Student: A phenylalanine on a helix of the target faces the binder's second helix, in a hydrophobic patch bordered by charged residues. The target is an integral membrane protein from Fusarium, and the binder is a 65-residue minibinder.

The target sequence is: MASGAFFNPRVLLLTTPLVSSSITLWFARDQSFFLSLFTKAPIERQKANEIIPGYIANFYGSGPWAVLTFVGLTFTTSIRNIWSERALLESRGSLFWYGCSAALALGHLAYVPAVAWKLRALWEDNCAGEGTDNVGMLERWLTVNNTRMFTTDLGAWVCAVVAISKTLTV

The starting binder is: MKHFFYRPKGFSDEELVELNRVLFKEARKREPGVEERFLGYARALAGGDPELERRMLEAMEEVMQ

How should I read the outcomes?

Tutor: Every structure and outcome here reflects a computed view of the interface, and none is a laboratory measurement. Each design is compared with the parent, meaning the best design so far.

Student: What happens with arginine 30 to phenylalanine, in the binder's first helix?

Tutor: Predicted affinity falls. In the parent, Arg30 lies against the target's Phe33 and Lys40. The variant cannot be placed reliably, so its contacts are unknown, but a flexible chain with a polar tip may suit this spot better than a rigid ring.

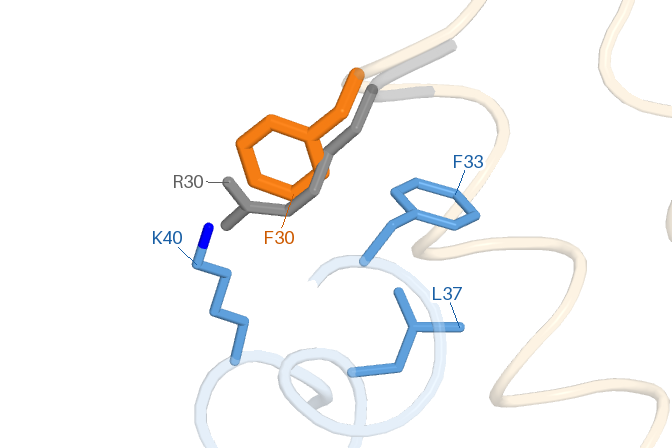
Arginine 30 to phenylalanine near target Phe33, Leu37 and Lys40, with the old side chain gray, the new one orange and target residues blue. Only one of the repeated predictions is pictured each time, with dashes for its possible hydrogen bonds; the description keeps to bonds found in a majority of the models.

Student: And alanine 27 to phenylalanine in the first helix, with tyrosine 41 to isoleucine in the second?

Tutor: That design scores far below the parent. Ala27 sits against target Phe33 and Leu37, while Tyr41 hydrogen-bonds to target Asp30 and touches Phe34, Tyr55 and Phe59. No dependable arrangement emerges for the variant. Crowding at 27 and losing the ring at 41 are both plausible causes.

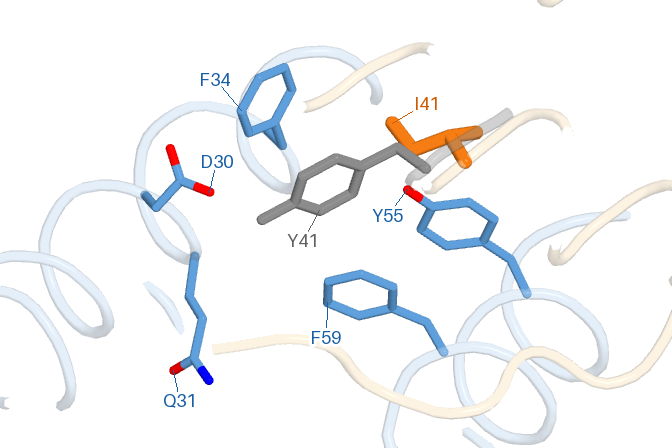
Tyrosine 41 to isoleucine, overlaid on the parent's pose, with target Asp30, Phe34, Tyr55 and Phe59.

Student: What about glutamate 31 to tyrosine, in the loop between the binder's helices?

Tutor: The modelled interaction gets weaker. Glu31 forms a salt bridge with target Arg29 and rests on Phe33. A neutral tyrosine cannot keep that charge pair, which may explain the result, though the variant's placement is uncertain.

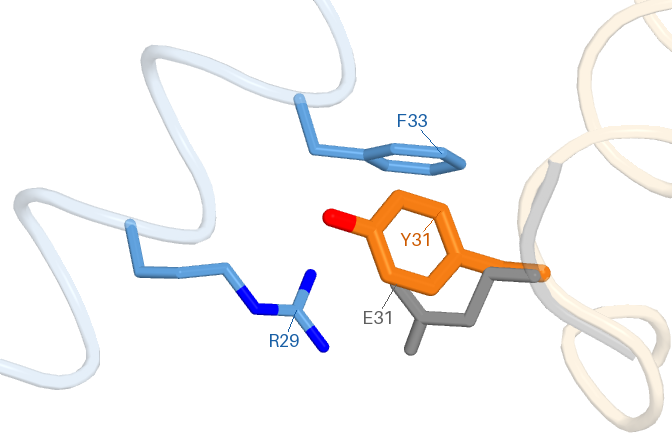
Glutamate 31 to tyrosine beside target Arg29 and Phe33.

Student: How does tyrosine 41 to phenylalanine fare?

Tutor: Predicted affinity rises, and this design becomes the parent. Without its hydroxyl, the ring gives up the hydrogen bond to target Asp30. It also leaves Phe59, keeps Phe34 and Tyr55, and reaches the target's Leu37 and Phe38. Presumably a wholly nonpolar ring settles better into this patch. Elsewhere, binder Glu26 loses touch with target Lys40.

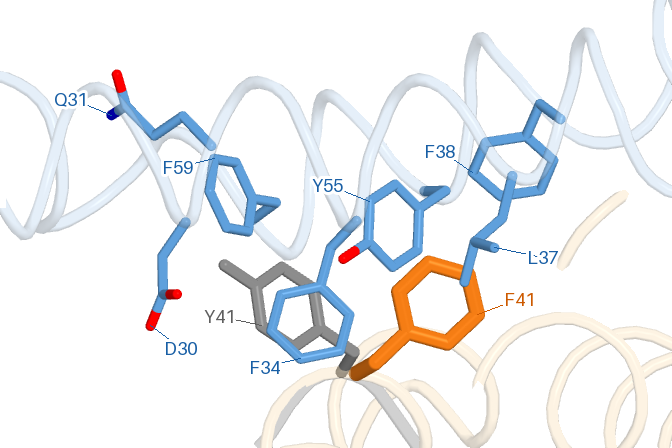
Tyrosine 41 to phenylalanine among target Asp30, Phe34, Leu37, Phe38 and Tyr55.

Student: What does phenylalanine 38 to leucine do, in the binder's second helix?

Tutor: It is far inferior by the score. Either side chain touches target Phe34, but binder Val34 now loses that same partner, and binder Tyr6 loses target Ala57 and its backbone hydrogen bond to Asn58. The ring may brace the binder in a way that supports other contacts.

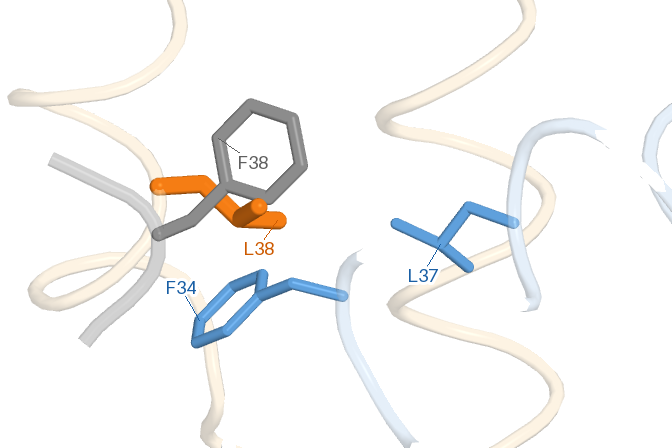
Phenylalanine 38 to leucine next to target Phe34 and Leu37.

Student: And phenylalanine 5 to leucine in the opening loop, with leucine 45 to histidine in the second helix?

Tutor: The pair scores below the parent. Position 5 goes from grazing target Asn58 to making a backbone hydrogen bond with it. Position 45 trades contact with target Ile51 for a hydrogen bond to Tyr55. The binder's first few residues gain contacts, but its Tyr6 loses target Ala57 and the Asn58 bond, and its Phe11 loses target Glu50. The gains apparently do not cover the losses, though neither edit can be blamed alone.

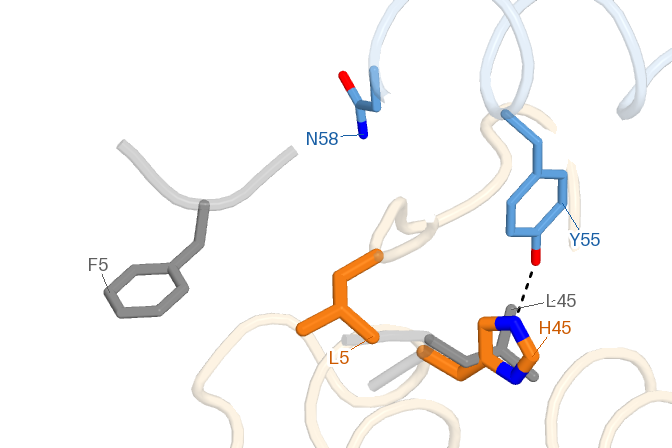
Leucine 45 to histidine and phenylalanine 5 to leucine near target Tyr55 and Asn58, with the parent overlaid on the new pose.

Student: What comes of glutamate 26 to leucine, in the first helix?

Tutor: Predicted affinity is about the same, so the parent stays. Leucine keeps glutamate's contacts with target Leu37 and Ala41 and adds Lys40, while binder Arg30 gains a hydrogen bond to target Ser36. The additions bring no evident benefit, and the negative charge seems dispensable.

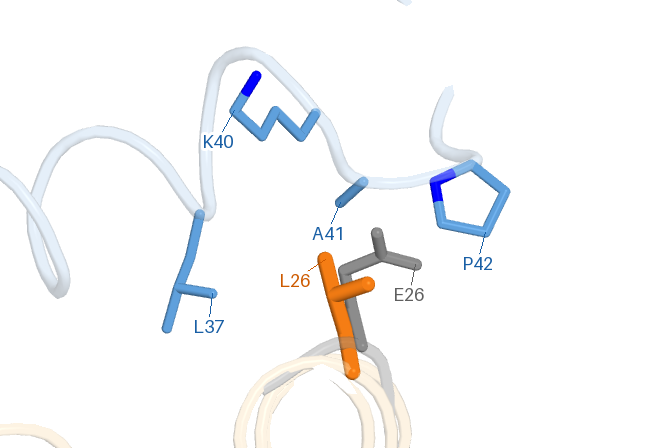
Glutamate 26 to leucine with target Leu37, Lys40, Ala41 and Pro42.

Student: How about alanine 44 to methionine, in the second helix?

Tutor: The modelled interaction gets stronger, and the edit is carried forward. Alanine touches target Tyr55 and makes a backbone hydrogen bond to Asn58. Methionine keeps both and also lies against Asn58 and Phe59, probably covering surface that a methyl group reaches poorly. Binder His3 also gains contact with target Gly61, including a hydrogen bond to its backbone.

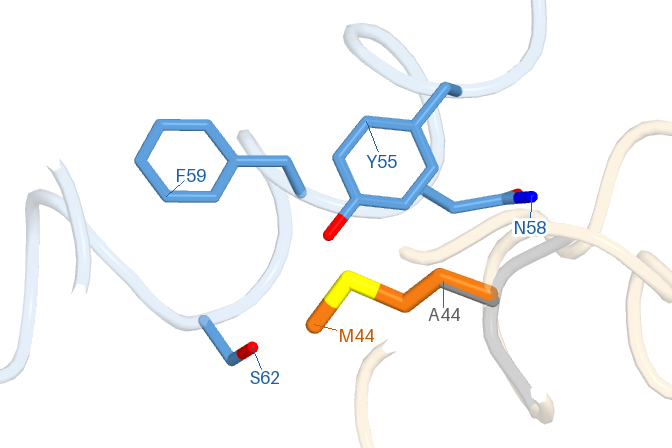
Alanine 44 to methionine beside target Tyr55, Asn58 and Phe59.

Student: What follows from phenylalanine 11 to aspartate in the opening loop, plus phenylalanine 38 to isoleucine?

Tutor: Predicted affinity falls steeply. Phe11 lies across target Lys47, Glu50 and Ile51. Aspartate replaces that packing with a salt bridge to Lys47, but sits close to the like charge of Glu50. Ile38 still touches target Phe34, while binder His3 leaves target Gly61. Either lost ring could matter.

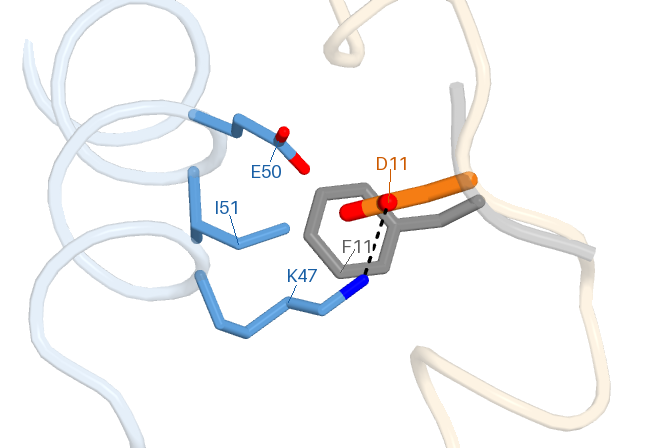
Phenylalanine 11 to aspartate near target Lys47, Glu50 and Ile51.

Student: And leucine 45 to alanine?

Tutor: This design is inferior by the score. In the current parent, Leu45 meets the target's Phe38 and Ile51, whereas alanine touches Tyr55 instead. Despite some gains elsewhere, binder Phe41 loses target Leu37 and binder Met44 loses target Tyr55, suggesting that a small residue loosens the surrounding packing.

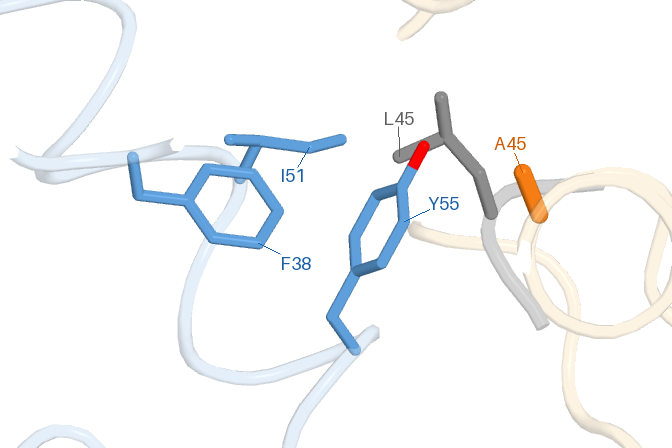
Leucine 45 to alanine with target Phe38, Ile51 and Tyr55.

Student: What about leucine 45 to phenylalanine?

Tutor: The modelled interaction gets much weaker. The ring meets the same target residues as leucine, but the opening loop's contacts change: binder His3 leaves target Gly61, and binder Tyr6 swaps target Ala57 for Gly54 and Tyr55. Taken with the alanine result, this suggests a space that suits a medium-sized side chain.

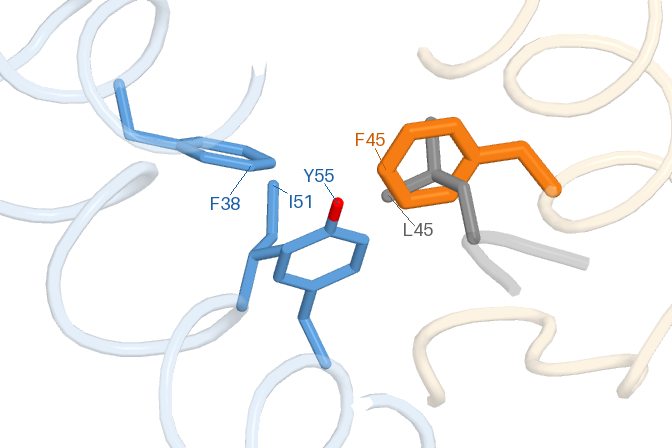
Leucine 45 to phenylalanine with target Phe38, Ile51 and Tyr55.

Student: How do phenylalanine 4 to leucine and phenylalanine 5 to valine do together, in the opening loop?

Tutor: They score about level with the parent and are not kept. Phe4 only brushes target Ala57 and Asn58, and leucine there has no lasting contact. Position 5 grazes Asn58 either way. Binder His3 loses target Gly61, so neither that contact nor these rings appear to contribute much.

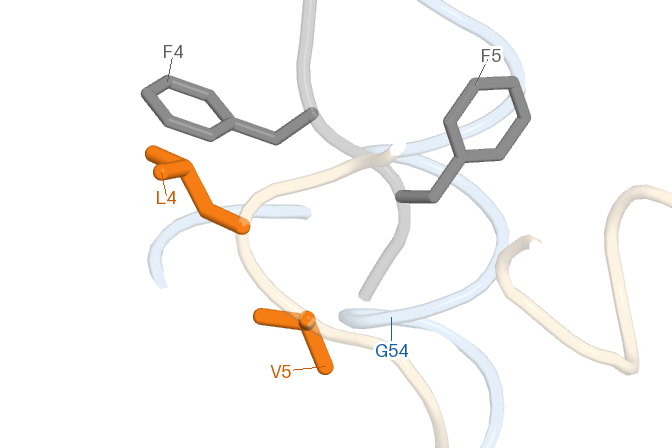
Phenylalanine 4 to leucine and phenylalanine 5 to valine with target Gly54, the parent overlaid on the new pose.

Student: And arginine 30 to lysine, with glutamate 36 to phenylalanine in the second helix?

Tutor: Predicted affinity hardly moves, and the parent stands. Lys30 keeps the contact with target Phe33, though its charge lies near Lys40. Position 36 has no stable partner on the target before or after. Binder Leu23 loses target Leu37, and His3 again loses target Gly61. The result fits a preference for a long, flexible residue at 30.

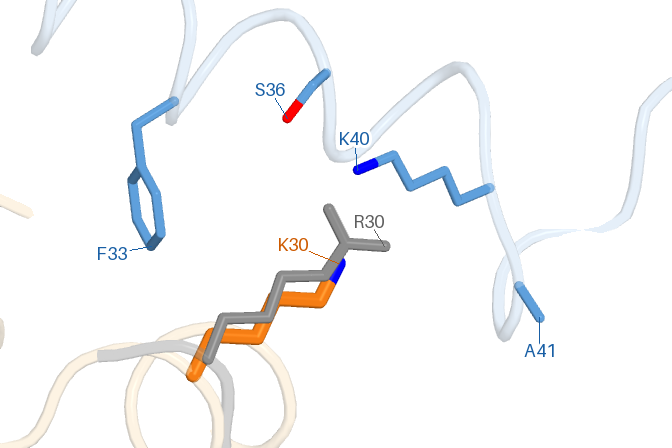
Arginine 30 to lysine near target Phe33, Ser36 and Lys40.

Student: What happens with proline 8 to phenylalanine in the opening loop, alongside leucine 45 to phenylalanine?

Tutor: The design scores far below the parent. Pro8 and Leu45 both touch target Ile51, and Leu45 also meets target Phe38. The variant's pose is too uncertain to assign contacts. Since the edit at 45 is very costly alone, the effect of replacing proline remains unclear.

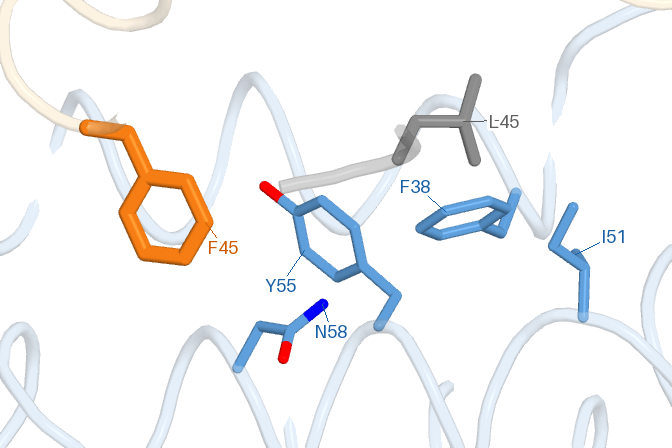
Leucine 45 to phenylalanine, overlaid on the parent's pose, with target Phe38, Ile51, Tyr55 and Asn58.

Student: What about phenylalanine 4 to tyrosine, with leucine 23 to phenylalanine in the first helix?

Tutor: That design is superior by the score, and both edits pass into the parent. Phe23 keeps leucine's contacts with target Leu37, Phe38 and Ile43 and extends to Ala41 and Ile51. Tyr4 merely skims target Asn58. Binder Leu45 loses target Ile51, and His3 loses target Gly61. Fuller hydrophobic packing at 23 is a plausible explanation, but no design separates the two edits.

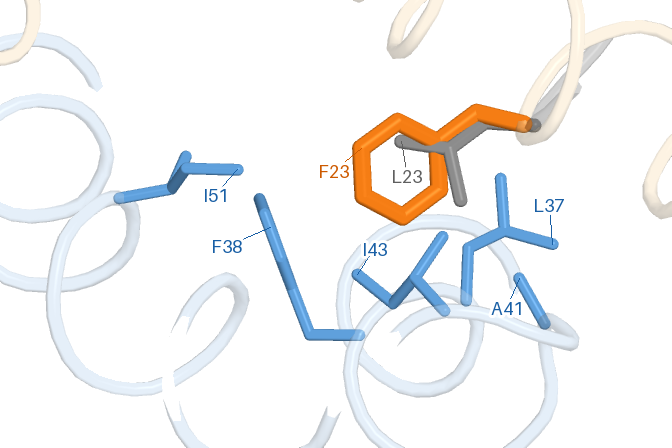
Leucine 23 to phenylalanine among target Leu37, Phe38, Ala41, Ile43 and Ile51.

Student: How does phenylalanine 41 to leucine compare?

Tutor: Predicted affinity falls sharply. Phe41 spans the target's Phe34, Leu37, Phe38 and Tyr55. Leucine keeps only Phe34 of these and meets Phe27 and Gln31 as the binder shifts position. Binder Tyr6 loses its bond to target Asn58, and Phe11 loses target Ile51. The broad ring seems to hold the binder in register.

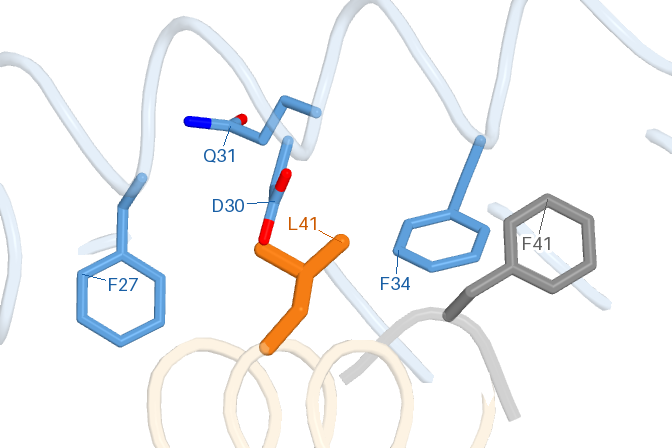
Phenylalanine 41 to leucine near target Phe27, Gln31 and Phe34, with the parent overlaid on the new pose.

Student: And phenylalanine 11 to aspartate by itself?

Tutor: The modelled interaction gets far weaker. The parent's ring covers target Lys47, Glu50 and Ile51, and the variant has no trustworthy placement. This edit is therefore costly even with binder Phe38 intact, probably because it removes nonpolar packing and brings a negative charge toward Glu50.

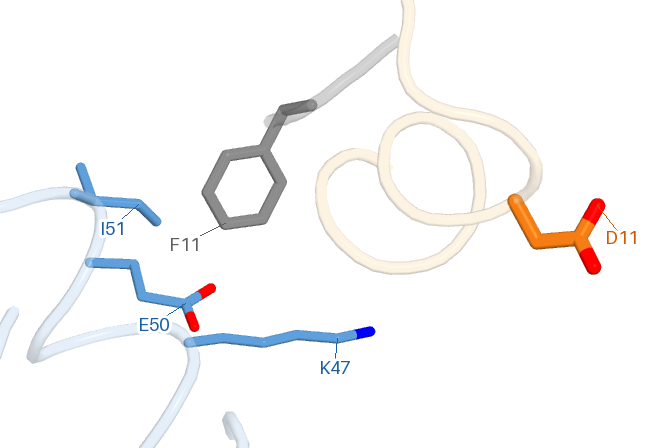
Phenylalanine 11 to aspartate, overlaid on the parent's pose, with target Lys47, Glu50 and Ile51.

Student: What does arginine 37 to tryptophan do, in the second helix?

Tutor: It is greatly inferior by the score. Arg37 forms a salt bridge with target Asp30 and touches Phe34, despite the nearby positive charge of Arg29. Tryptophan retains only Phe34. Binder Glu15 gains a salt bridge to target Lys47, but Tyr6 and Val22 of the binder lose contacts. The missing Asp30 pairing and the added bulk may both contribute.

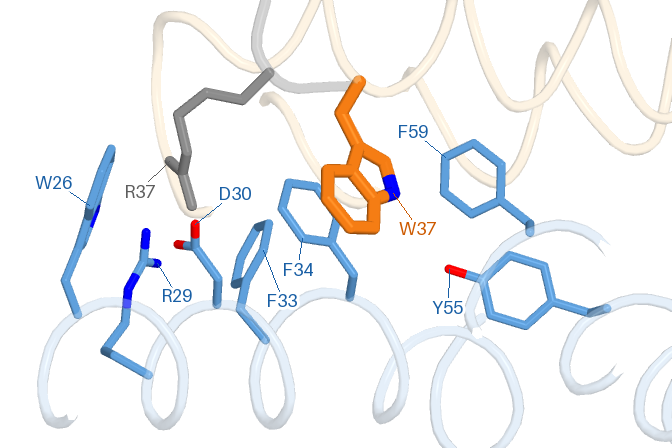
Arginine 37 to tryptophan near target Trp26, Arg29, Asp30 and Phe34.

Student: And phenylalanine 5 to arginine?

Tutor: Predicted affinity is essentially unchanged, so the parent remains. Phe5 rests on target Asn58 in this parent, while arginine only grazes it. That side-chain contact appears to count for little.

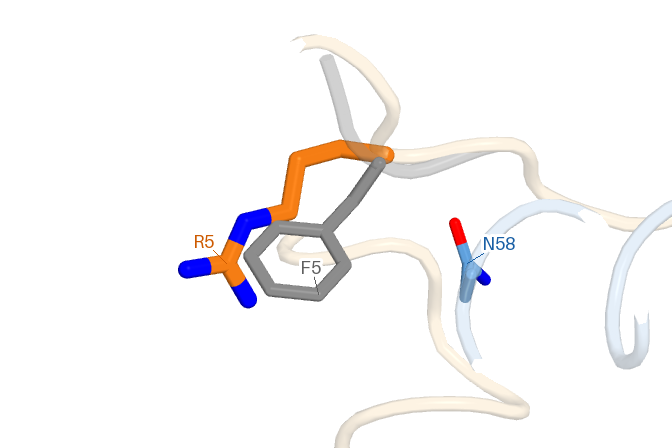
Phenylalanine 5 to arginine beside target Asn58.

Student: Which design ranks highest overall?

Tutor: The one combining tyrosine 41 to phenylalanine, alanine 44 to methionine, phenylalanine 4 to tyrosine and leucine 23 to phenylalanine. It scores far above the start, and its interface is predicted with confidence.

Its sequence is: MKHYFYRPKGFSDEELVELNRVFFKEARKREPGVEERFLGFARMLAGGDPELERRMLEAMEEVMQ

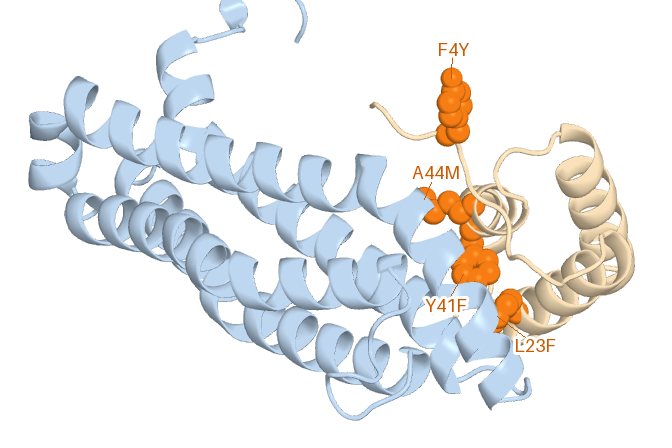
The whole final complex, with the target pale blue, the binder pale orange and side chains that differ from the start as orange spheres.

Student: So what does this target want from a binder?

Tutor: The predictions favor well-fitted nonpolar side chains over the target's Phe34, Leu37, Phe38, Ile51 and Tyr55. On the binder, that means phenylalanine at 11, 38 and 41, methionine at 44 and leucine at 45. Phenylalanine at 23 is favored too, at least together with tyrosine at 4.

At the edge, they favor binder Glu31 opposite target Arg29, binder Arg37 opposite target Asp30, and a flexible arginine or lysine at binder position 30. Binder positions 4, 5, 26 and 36 look more tolerant.

They argue against aspartate at 11, aliphatic replacements for the rings at 38 and 41, a much smaller or larger residue at 45, and aromatic rings in place of the charged residues at 30, 31 and 37.